The target is a DUF2283 domain-containing protein from Ignisphaera, or possibly just one domain of it. The binding site lay mostly across its strands, taking in neighboring loops and part of a helix, and mixed hydrophobic patches with charged side chains.

Target sequence: MSGVKLMDEGNEEYVVDLKSLGNAKIIYNSVTDTLHIIIDEGEADKAMLLENNIVVRIRNGRVIEIGIPDITKIIQE

Starting antibody Fv: VH: EVQLVESGGGLVQPGGSLRLSCAASGFTFNGRPMHWVRQAPGKGLEWVASIVVGRGFTYYADSVKGRFTISADTSKNTAYLQMNSLRAEDTAVYYCARQYNTGLRYWGQGTLVTVSS VL: DIQMTQSPSSLSASVGDRVTITCRASQRDDYFDLLAWYQQKPGKAPKLLIYSASRLLSGVPSRFSGSRSGTDFTLTISSLQPEDFATYYCQQDEFGRYATFGQGTKVEIK

Here is the predicted structure of the unmutated complex.
Amino acid sequence: MSGVKLMDEGNEEYVVDLKSLGNAKIIYNSVTDTLHIIIDEGEADKAMLLENNIVVRIRNGRVIEIGIPDITKIIQE
Amino acid sequence: EVQLVESGGGLVQPGGSLRLSCAASGFTFNGRPMHWVRQAPGKGLEWVASIVVGRGFTYYADSVKGRFTISADTSKNTAYLQMNSLRAEDTAVYYCARQYNTGLRYWGQGTLVTVSS
Amino acid sequence: DIQMTQSPSSLSASVGDRVTITCRASQRDDYFDLLAWYQQKPGKAPKLLIYSASRLLSGVPSRFSGSRSGTDFTLTISSLQPEDFATYYCQQDEFGRYATFGQGTKVEIK
């Protein structure tokens, strides 16, 4: 199994390529308090809000970014 | 069936307080944001406050910071807006809305708050 | 702090017309590009039409479409129907942390 599937409201499936996570870039944006895990650069054609307020950005059916808003608040829990 | 039902609106004098409630059903209450959005008579939509249900993080428009408090009771599937130090410009229909994905998918029908002498 | 400048403030159109409404974001932040469009009729709550700038919500007629070019967002109604006379709002959303609505566009019958 090389990926994890996500389902949106329209029942479209999206794939997270687990091998690509090993090469992801990690960026913290202090203005928005968001940790970005960038799997592939470029513009998304869709985003999904997962439960627990995690954001995924998708291009051509593949996840290209995972965002964790409020990361400093979550860490201080 | 998803339902959001606001209550608690009414007539109040400037400087007074009200608490609005938003009773939710038909979806998992934890894990996604709830919002309050208001609309003054004849005017556009104005976002007021939000809460990330579960974690409890809260956010406010500048116009209401320090006066309004959003909260949620997960045991009752209910969000609240405590409004203190009310002003005439707070007069509006107040909607609660549930964020699902990248938009406010579910809305209540609104409750009217009138602030006047 | 993103400001959403929506235009026009109102327009008059006939059934069958192509209608275009524009929103412009004042700046880019993490998720400025994930804009929503809403329809509101008098006395009713707003109704979500478009999310993520261009994704049509299930059950919304296909004559509605959304697009983005840079910080410019467009809602298009390809052939206006009688039930489309309403006020339309764009909204930028940072997933519950901040939200900003445009000023609204009233679409009236000619």

H: and L: mark the antibody's heavy and light chains, each numbered sequentially, and residues without a prefix belong to the target. All structures and binding changes here were computed, not measured. Each variant was built on the incumbent, the best design so far, and compared with it.

With L:S52M, the binder was expected to bind about as tightly as the starting design. The CDR-L2 serine had only grazed A47, whereas methionine rested against it. That contact, and new ones between H:N30 and E51, brought no clear benefit, so serine stayed.

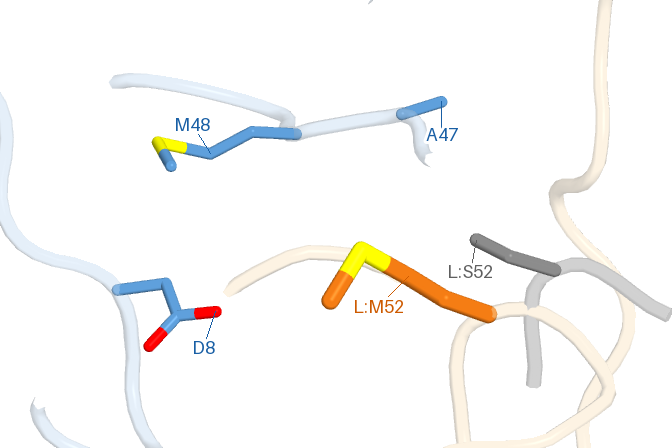
L:S52M near D8, A47 and M48, with the old side chain in gray, the new one in orange and target residues in blue. The close-ups each come from a single predicted structure, whose polar contacts are dashed; the text counts only contacts that most of the models share.

Against the incumbent, H:F57E, H:Q99Y and L:D33Q together were predicted to be far worse. The variant could not be placed reliably on the target. Previously, H:F57 had leaned on D70, K73 and I74, H:Q99 had touched L49, and L:D33 had formed a salt bridge with R57. Putting a carboxylate near D70 or neutralizing R57's partner could each have been costly.

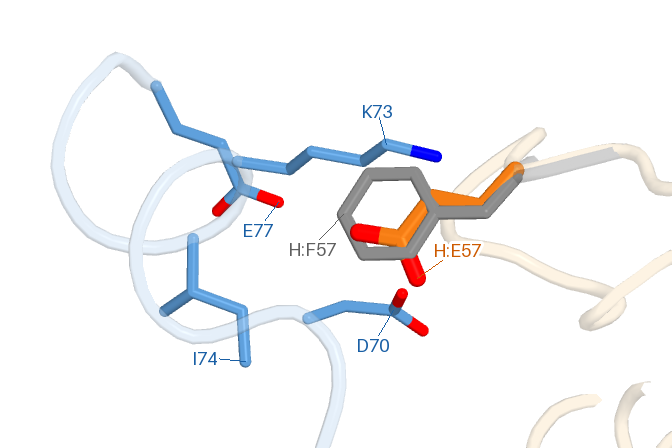
H:F57E laid onto the earlier design's pose, with D70, K73, I74 and E77.

Next came H:T28D, L:Y31K and L:R97K, which hurt predicted binding and left the pose uncertain. H:T28 had made no lasting contact, but L:Y31 had lain against H36, V55 and R57, where lysine might be repelled. L:R97 had hydrogen-bonded to T34 and the T32 backbone, an arrangement lysine may struggle to reproduce.

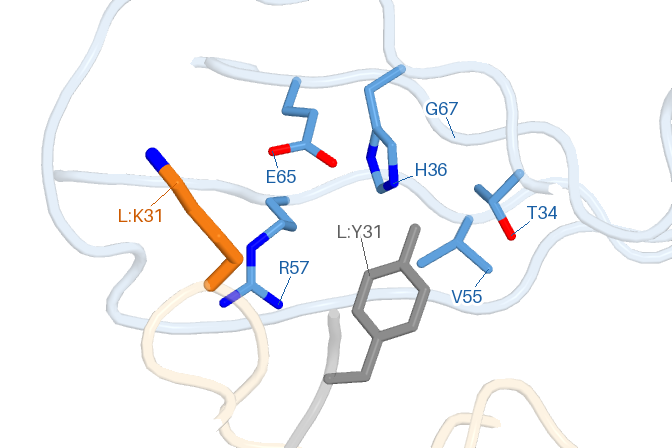
L:Y31K laid onto the earlier design's pose, with T34, H36, V55, R57, E65 and G67.

Predicted affinity following H:F29L, H:V52L and H:G54S turned out higher, making this the new incumbent. In CDR-H2, the longer leucine reached N52 as well as N53, and serine added a hydrogen bond to N52. H:29 stayed clear of the target. Elsewhere, H:R32 gained a salt bridge with E9, while L:Y31 slipped off V55 and R57. A closer fit around the asparagines plausibly helped, though no single swap can take the credit.

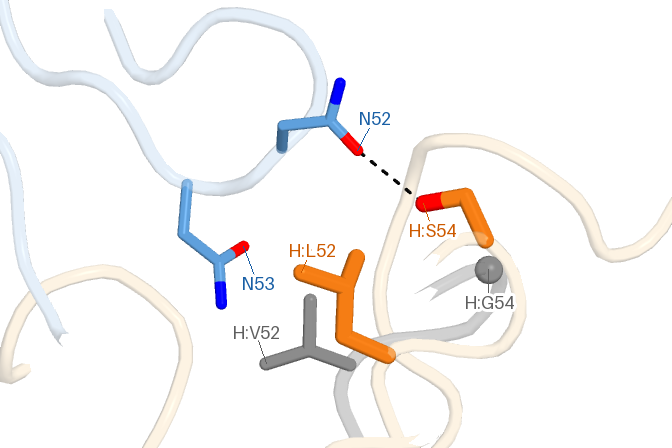
H:V52L and H:G54S beside N52 and N53.

With H:L52Y, L:D33K and L:F95Y, modelled binding went down sharply, and no dependable pose emerged. Lysine replaced R57's acidic partner with a like charge, a likely penalty. The tyrosines may also have crowded the spots where H:L52 had met N52 and N53 and where L:F95 had met T34, V55 and P69.

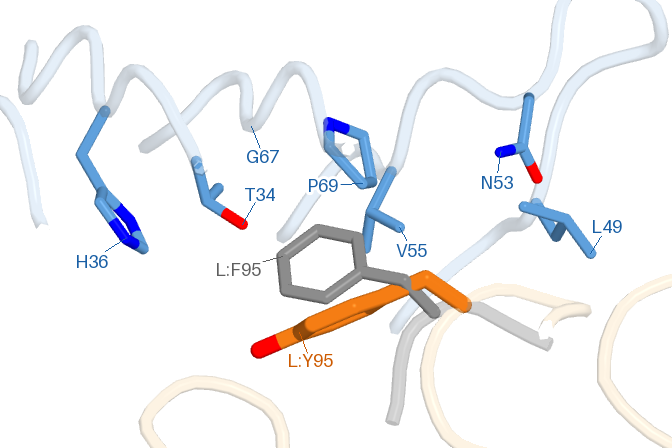
L:F95Y with T34, H36, L49, N53, V55, G67 and P69.

Carrying H:L52V, L:R28L and L:F95Y, the binder was expected to bind far less tightly. Going back to valine gave up the N52 contact, and packing by H:P33 on N53 and H:Y59 on D70 also vanished. Tyrosine kept the phenylalanine's contacts, and L:28 had no stable partner before or after. These changes only partly explained so large a drop.

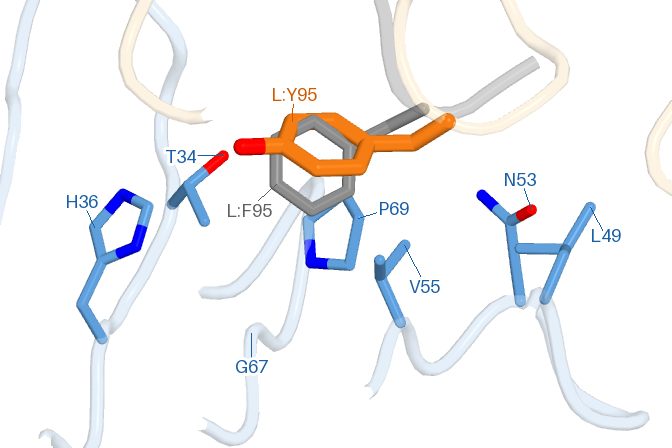
L:F95Y among T34, H36, L49, N53, V55, G67 and P69.

The combination of H:R32Y, L:D30A and L:S52W was predicted to be far worse than the incumbent. H:R32 had paired with E9, hydrogen-bonded to the L49 backbone and touched L50, whereas tyrosine merely rested on E51. Alanine at L:30 lost contact with N29 and H36, though its backbone bonded to R57. Tryptophan added packing on K46 and A47, apparently too little to offset the lost polar contacts.

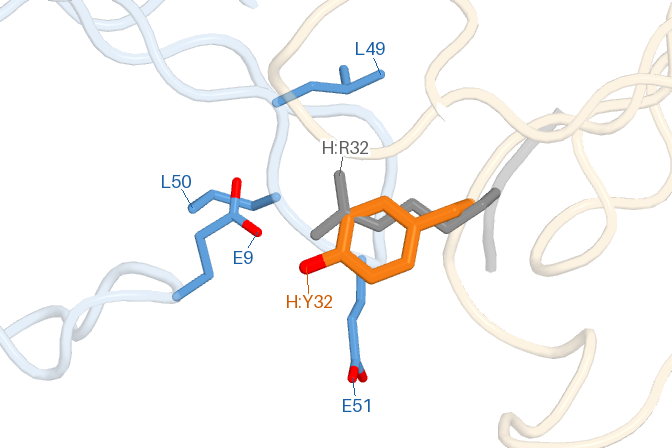
H:R32Y with E9, L49, L50 and E51.

Binding was evaluated for L:Y31F alone, and the prediction was that it suffered. Tyrosine had only skimmed T32, and phenylalanine only skimmed R57, so the local contacts explained little. Farther away, heavy-chain packing on L50, N52 and N53 was lost, suggesting a shift in the overall fit.

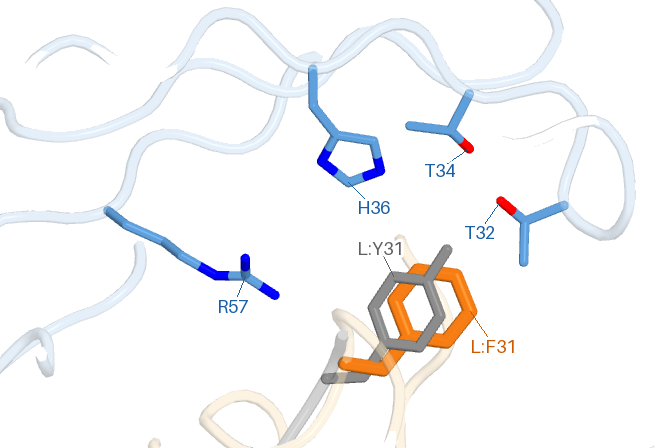
L:Y31F with T32, T34, H36 and R57.

Computed affinity after H:F57Y, L:D33E and L:F95A turned out higher, and all three entered the incumbent. H:Y57 kept the ring's packing on D70, K73 and I74 and added hydrogen bonds to E77 and the I74 backbone, as a hydroxyl allows. L:E33 preserved the R57 salt bridge and reached A47. L:A95 retained the P69 contact and a backbone bond to N53 but let go of T34 and V55. L:Y31 now engaged both, perhaps using the space the ring had vacated.

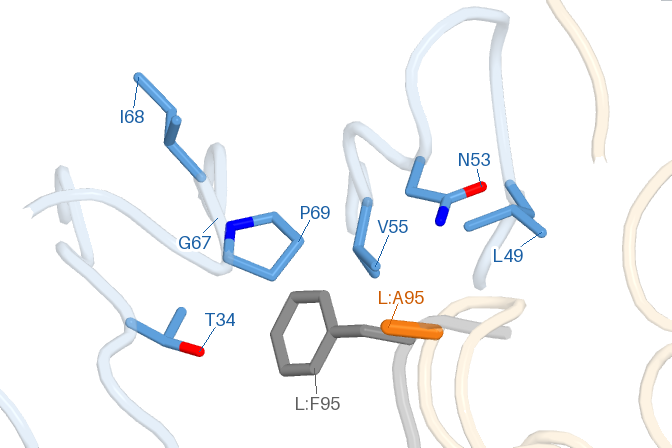
L:F95A with T34, L49, N53, V55, G67, I68 and P69.

When H:T102S was introduced, predicted binding stayed roughly put. This CDR-H3 threonine had only brushed M48 and L49, and serine still brushed L49. The methyl group seemed to matter little, and the incumbent stood.

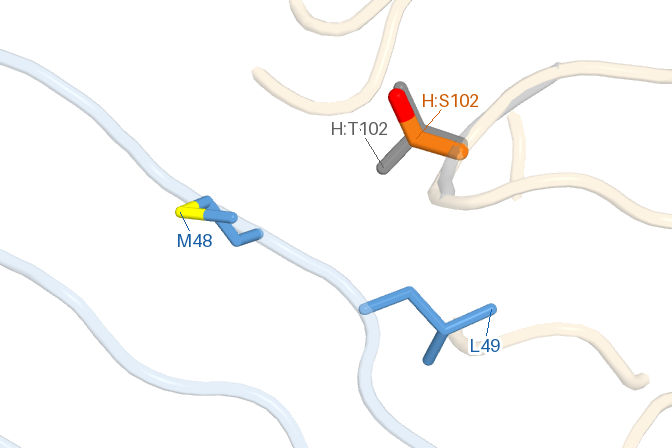
H:T102S beside M48 and L49.

With H:L52F, H:R55I and L:G96D, the binder was expected to bind much more weakly, and its placement became unreliable. Isoleucine could not replace the salt bridge from H:R55 to E77. Phenylalanine added bulk by N52 and N53, and aspartate put a charge where glycine had sat close to L49 and N53. Any of these could have contributed.

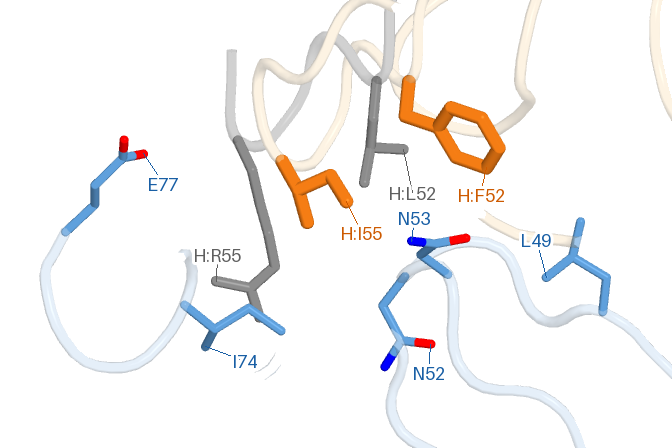
H:L52F and H:R55I with L49, N52, N53, I74 and E77.

Relative to the incumbent, H:N101A, L:Y31N and L:G96V came out far worse in the prediction. H:N101 had rested on M48 and hydrogen-bonded to the L49 backbone, and alanine did neither. L:N31 kept the V55 contact but traded a hydrogen bond to T34 for one to R57. Valine, like glycine, hardly met the target. Losing the grip on the strand's backbone was one plausible cause.

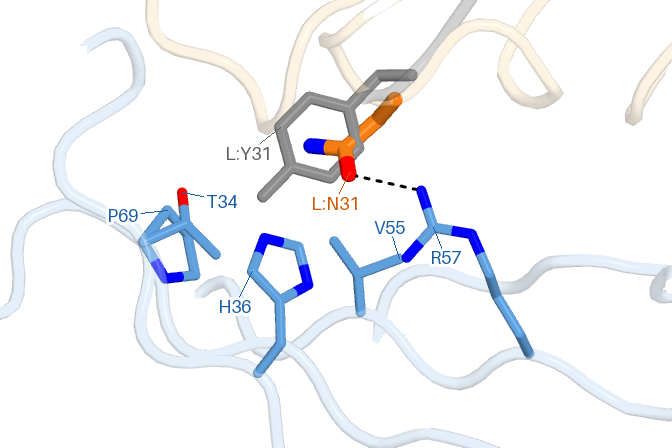
L:Y31N with T34, H36, V55, R57 and P69.

Evaluated by itself, H:R55T badly hurt predicted binding. Arginine had lain against I74 and formed a salt bridge with E77, while the short, neutral threonine held on to nothing. H:G31 also lost its backbone bond to N52, and new hydrogen bonds from H:S54 did not compensate. This position appeared to need arginine's reach, its charge or both.

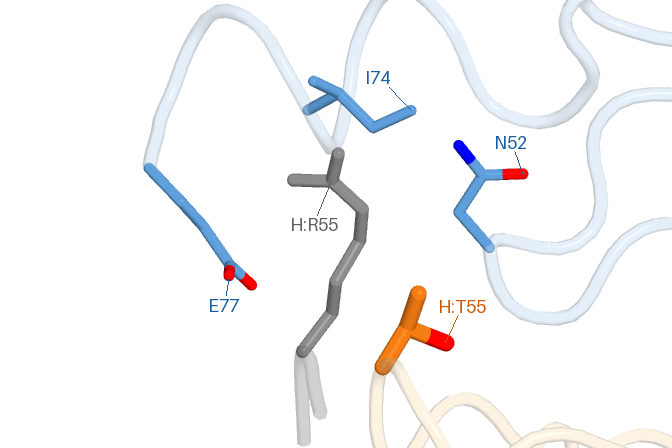
H:R55T with N52, I74 and E77.

Predicted affinity following H:P33N turned out higher, and the swap was kept. The CDR-H1 proline had simply pressed against N53, whereas asparagine hydrogen-bonded to it. Next door, H:R32 gained a bond to the L50 backbone. A polar partner seemed to suit N53, and removing proline may also have let the loop settle.

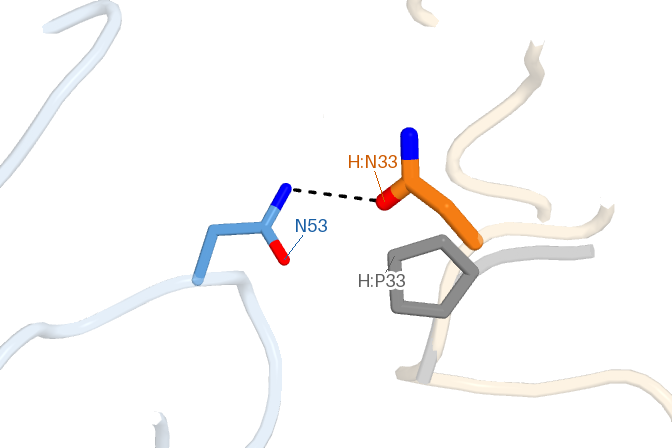
H:P33N beside N53.

Under H:T102S, L:Y31F and L:R55S, modelled binding stayed about level, so none was adopted. H:102 remained peripheral, and L:S55 lost the arginine's salt bridge with E12. L:F31 kept the packing on T32, T34 and V55 without the hydrogen bond to T34. The same swap had hurt earlier, so its effect may depend on its surroundings, or new L:L34 packing on A47 and M48 may have masked a cost.

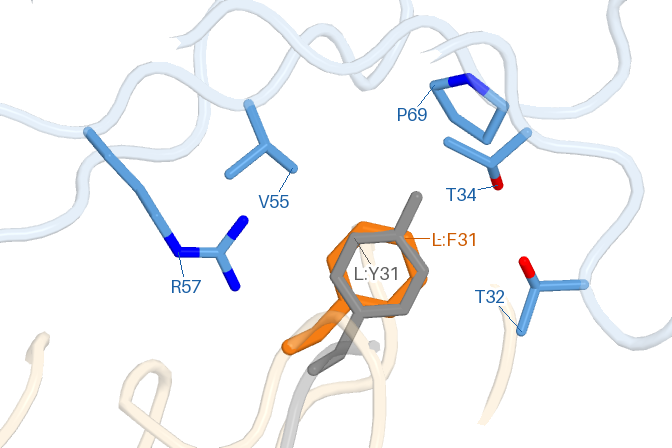
L:Y31F with T32, T34, V55, R57 and P69.

With L:R55S alone, the binder was expected to bind about as tightly as before. Arginine had paired with E12 but also sat against the positive K46, and serine engaged neither. Attraction and repulsion may have roughly cancelled. The incumbent kept its arginine.

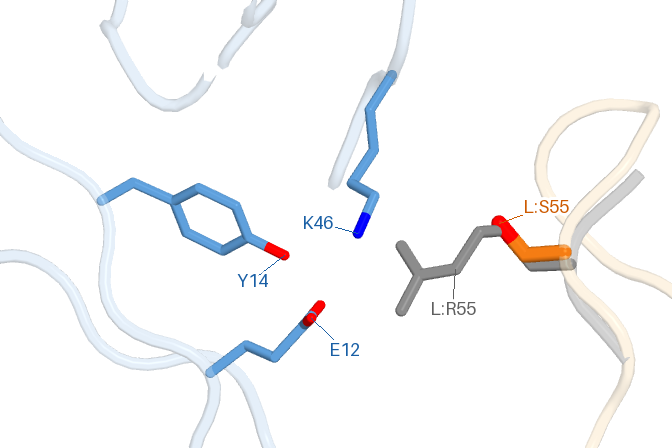
L:R55S with E12, Y14 and K46.

The best design overall carried H:F29L, H:P33N, H:V52L, H:G54S, H:F57Y, L:D33E and L:F95A. It was predicted to bind far better than the start, with moderate confidence in the modelled interface.

Final sequence: VH: EVQLVESGGGLVQPGGSLRLSCAASGFTLNGRNMHWVRQAPGKGLEWVASILVSRGYTYYADSVKGRFTISADTSKNTAYLQMNSLRAEDTAVYYCARQYNTGLRYWGQGTLVTVSS VL: DIQMTQSPSSLSASVGDRVTITCRASQRDDYFELLAWYQQKPGKAPKLLIYSASRLLSGVPSRFSGSRSGTDFTLTISSLQPEDFATYYCQQDEAGRYATFGQGTKVEIK

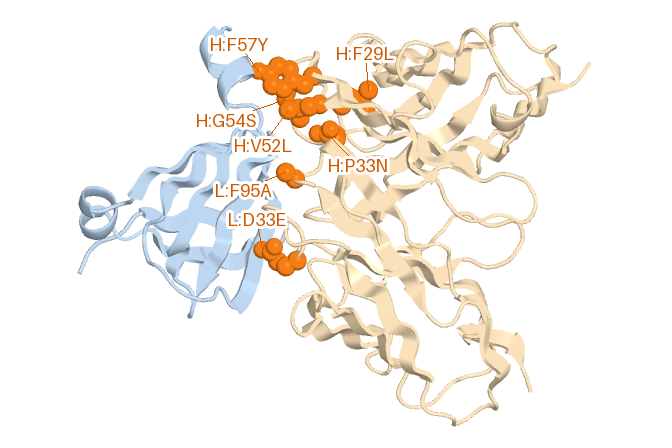
The whole final complex, with the target in pale blue, the binder in pale orange and side chains that differ from the start as orange spheres.

For this target, the predictions favored a long, positive side chain at H:55 to span I74 and E77, and a hydrogen-bonding partner for N53 at H:33. Both lessons came from single swaps, as did the preference for tyrosine at L:31, although that one varied with context.

Grouped swaps gave more tentative support to leucine at H:52 and serine at H:54 beside N52, tyrosine at H:57 against the helix, an acid at L:33 facing R57, and a small residue at L:95. They also favored keeping the polar contacts of H:R32 with E9 and the strand backbone, H:N101 with L49, L:D30 with N29 and H36, and L:R97 with T32.

The predictions argued against shortening and neutralizing H:55 and, less directly, against aromatics at H:52, tyrosine at L:95, replacing L:G96 or placing positive charge near R57. The swaps tried alone at L:52, L:55 and H:102 made little predicted difference, even when they added packing or removed a salt bridge.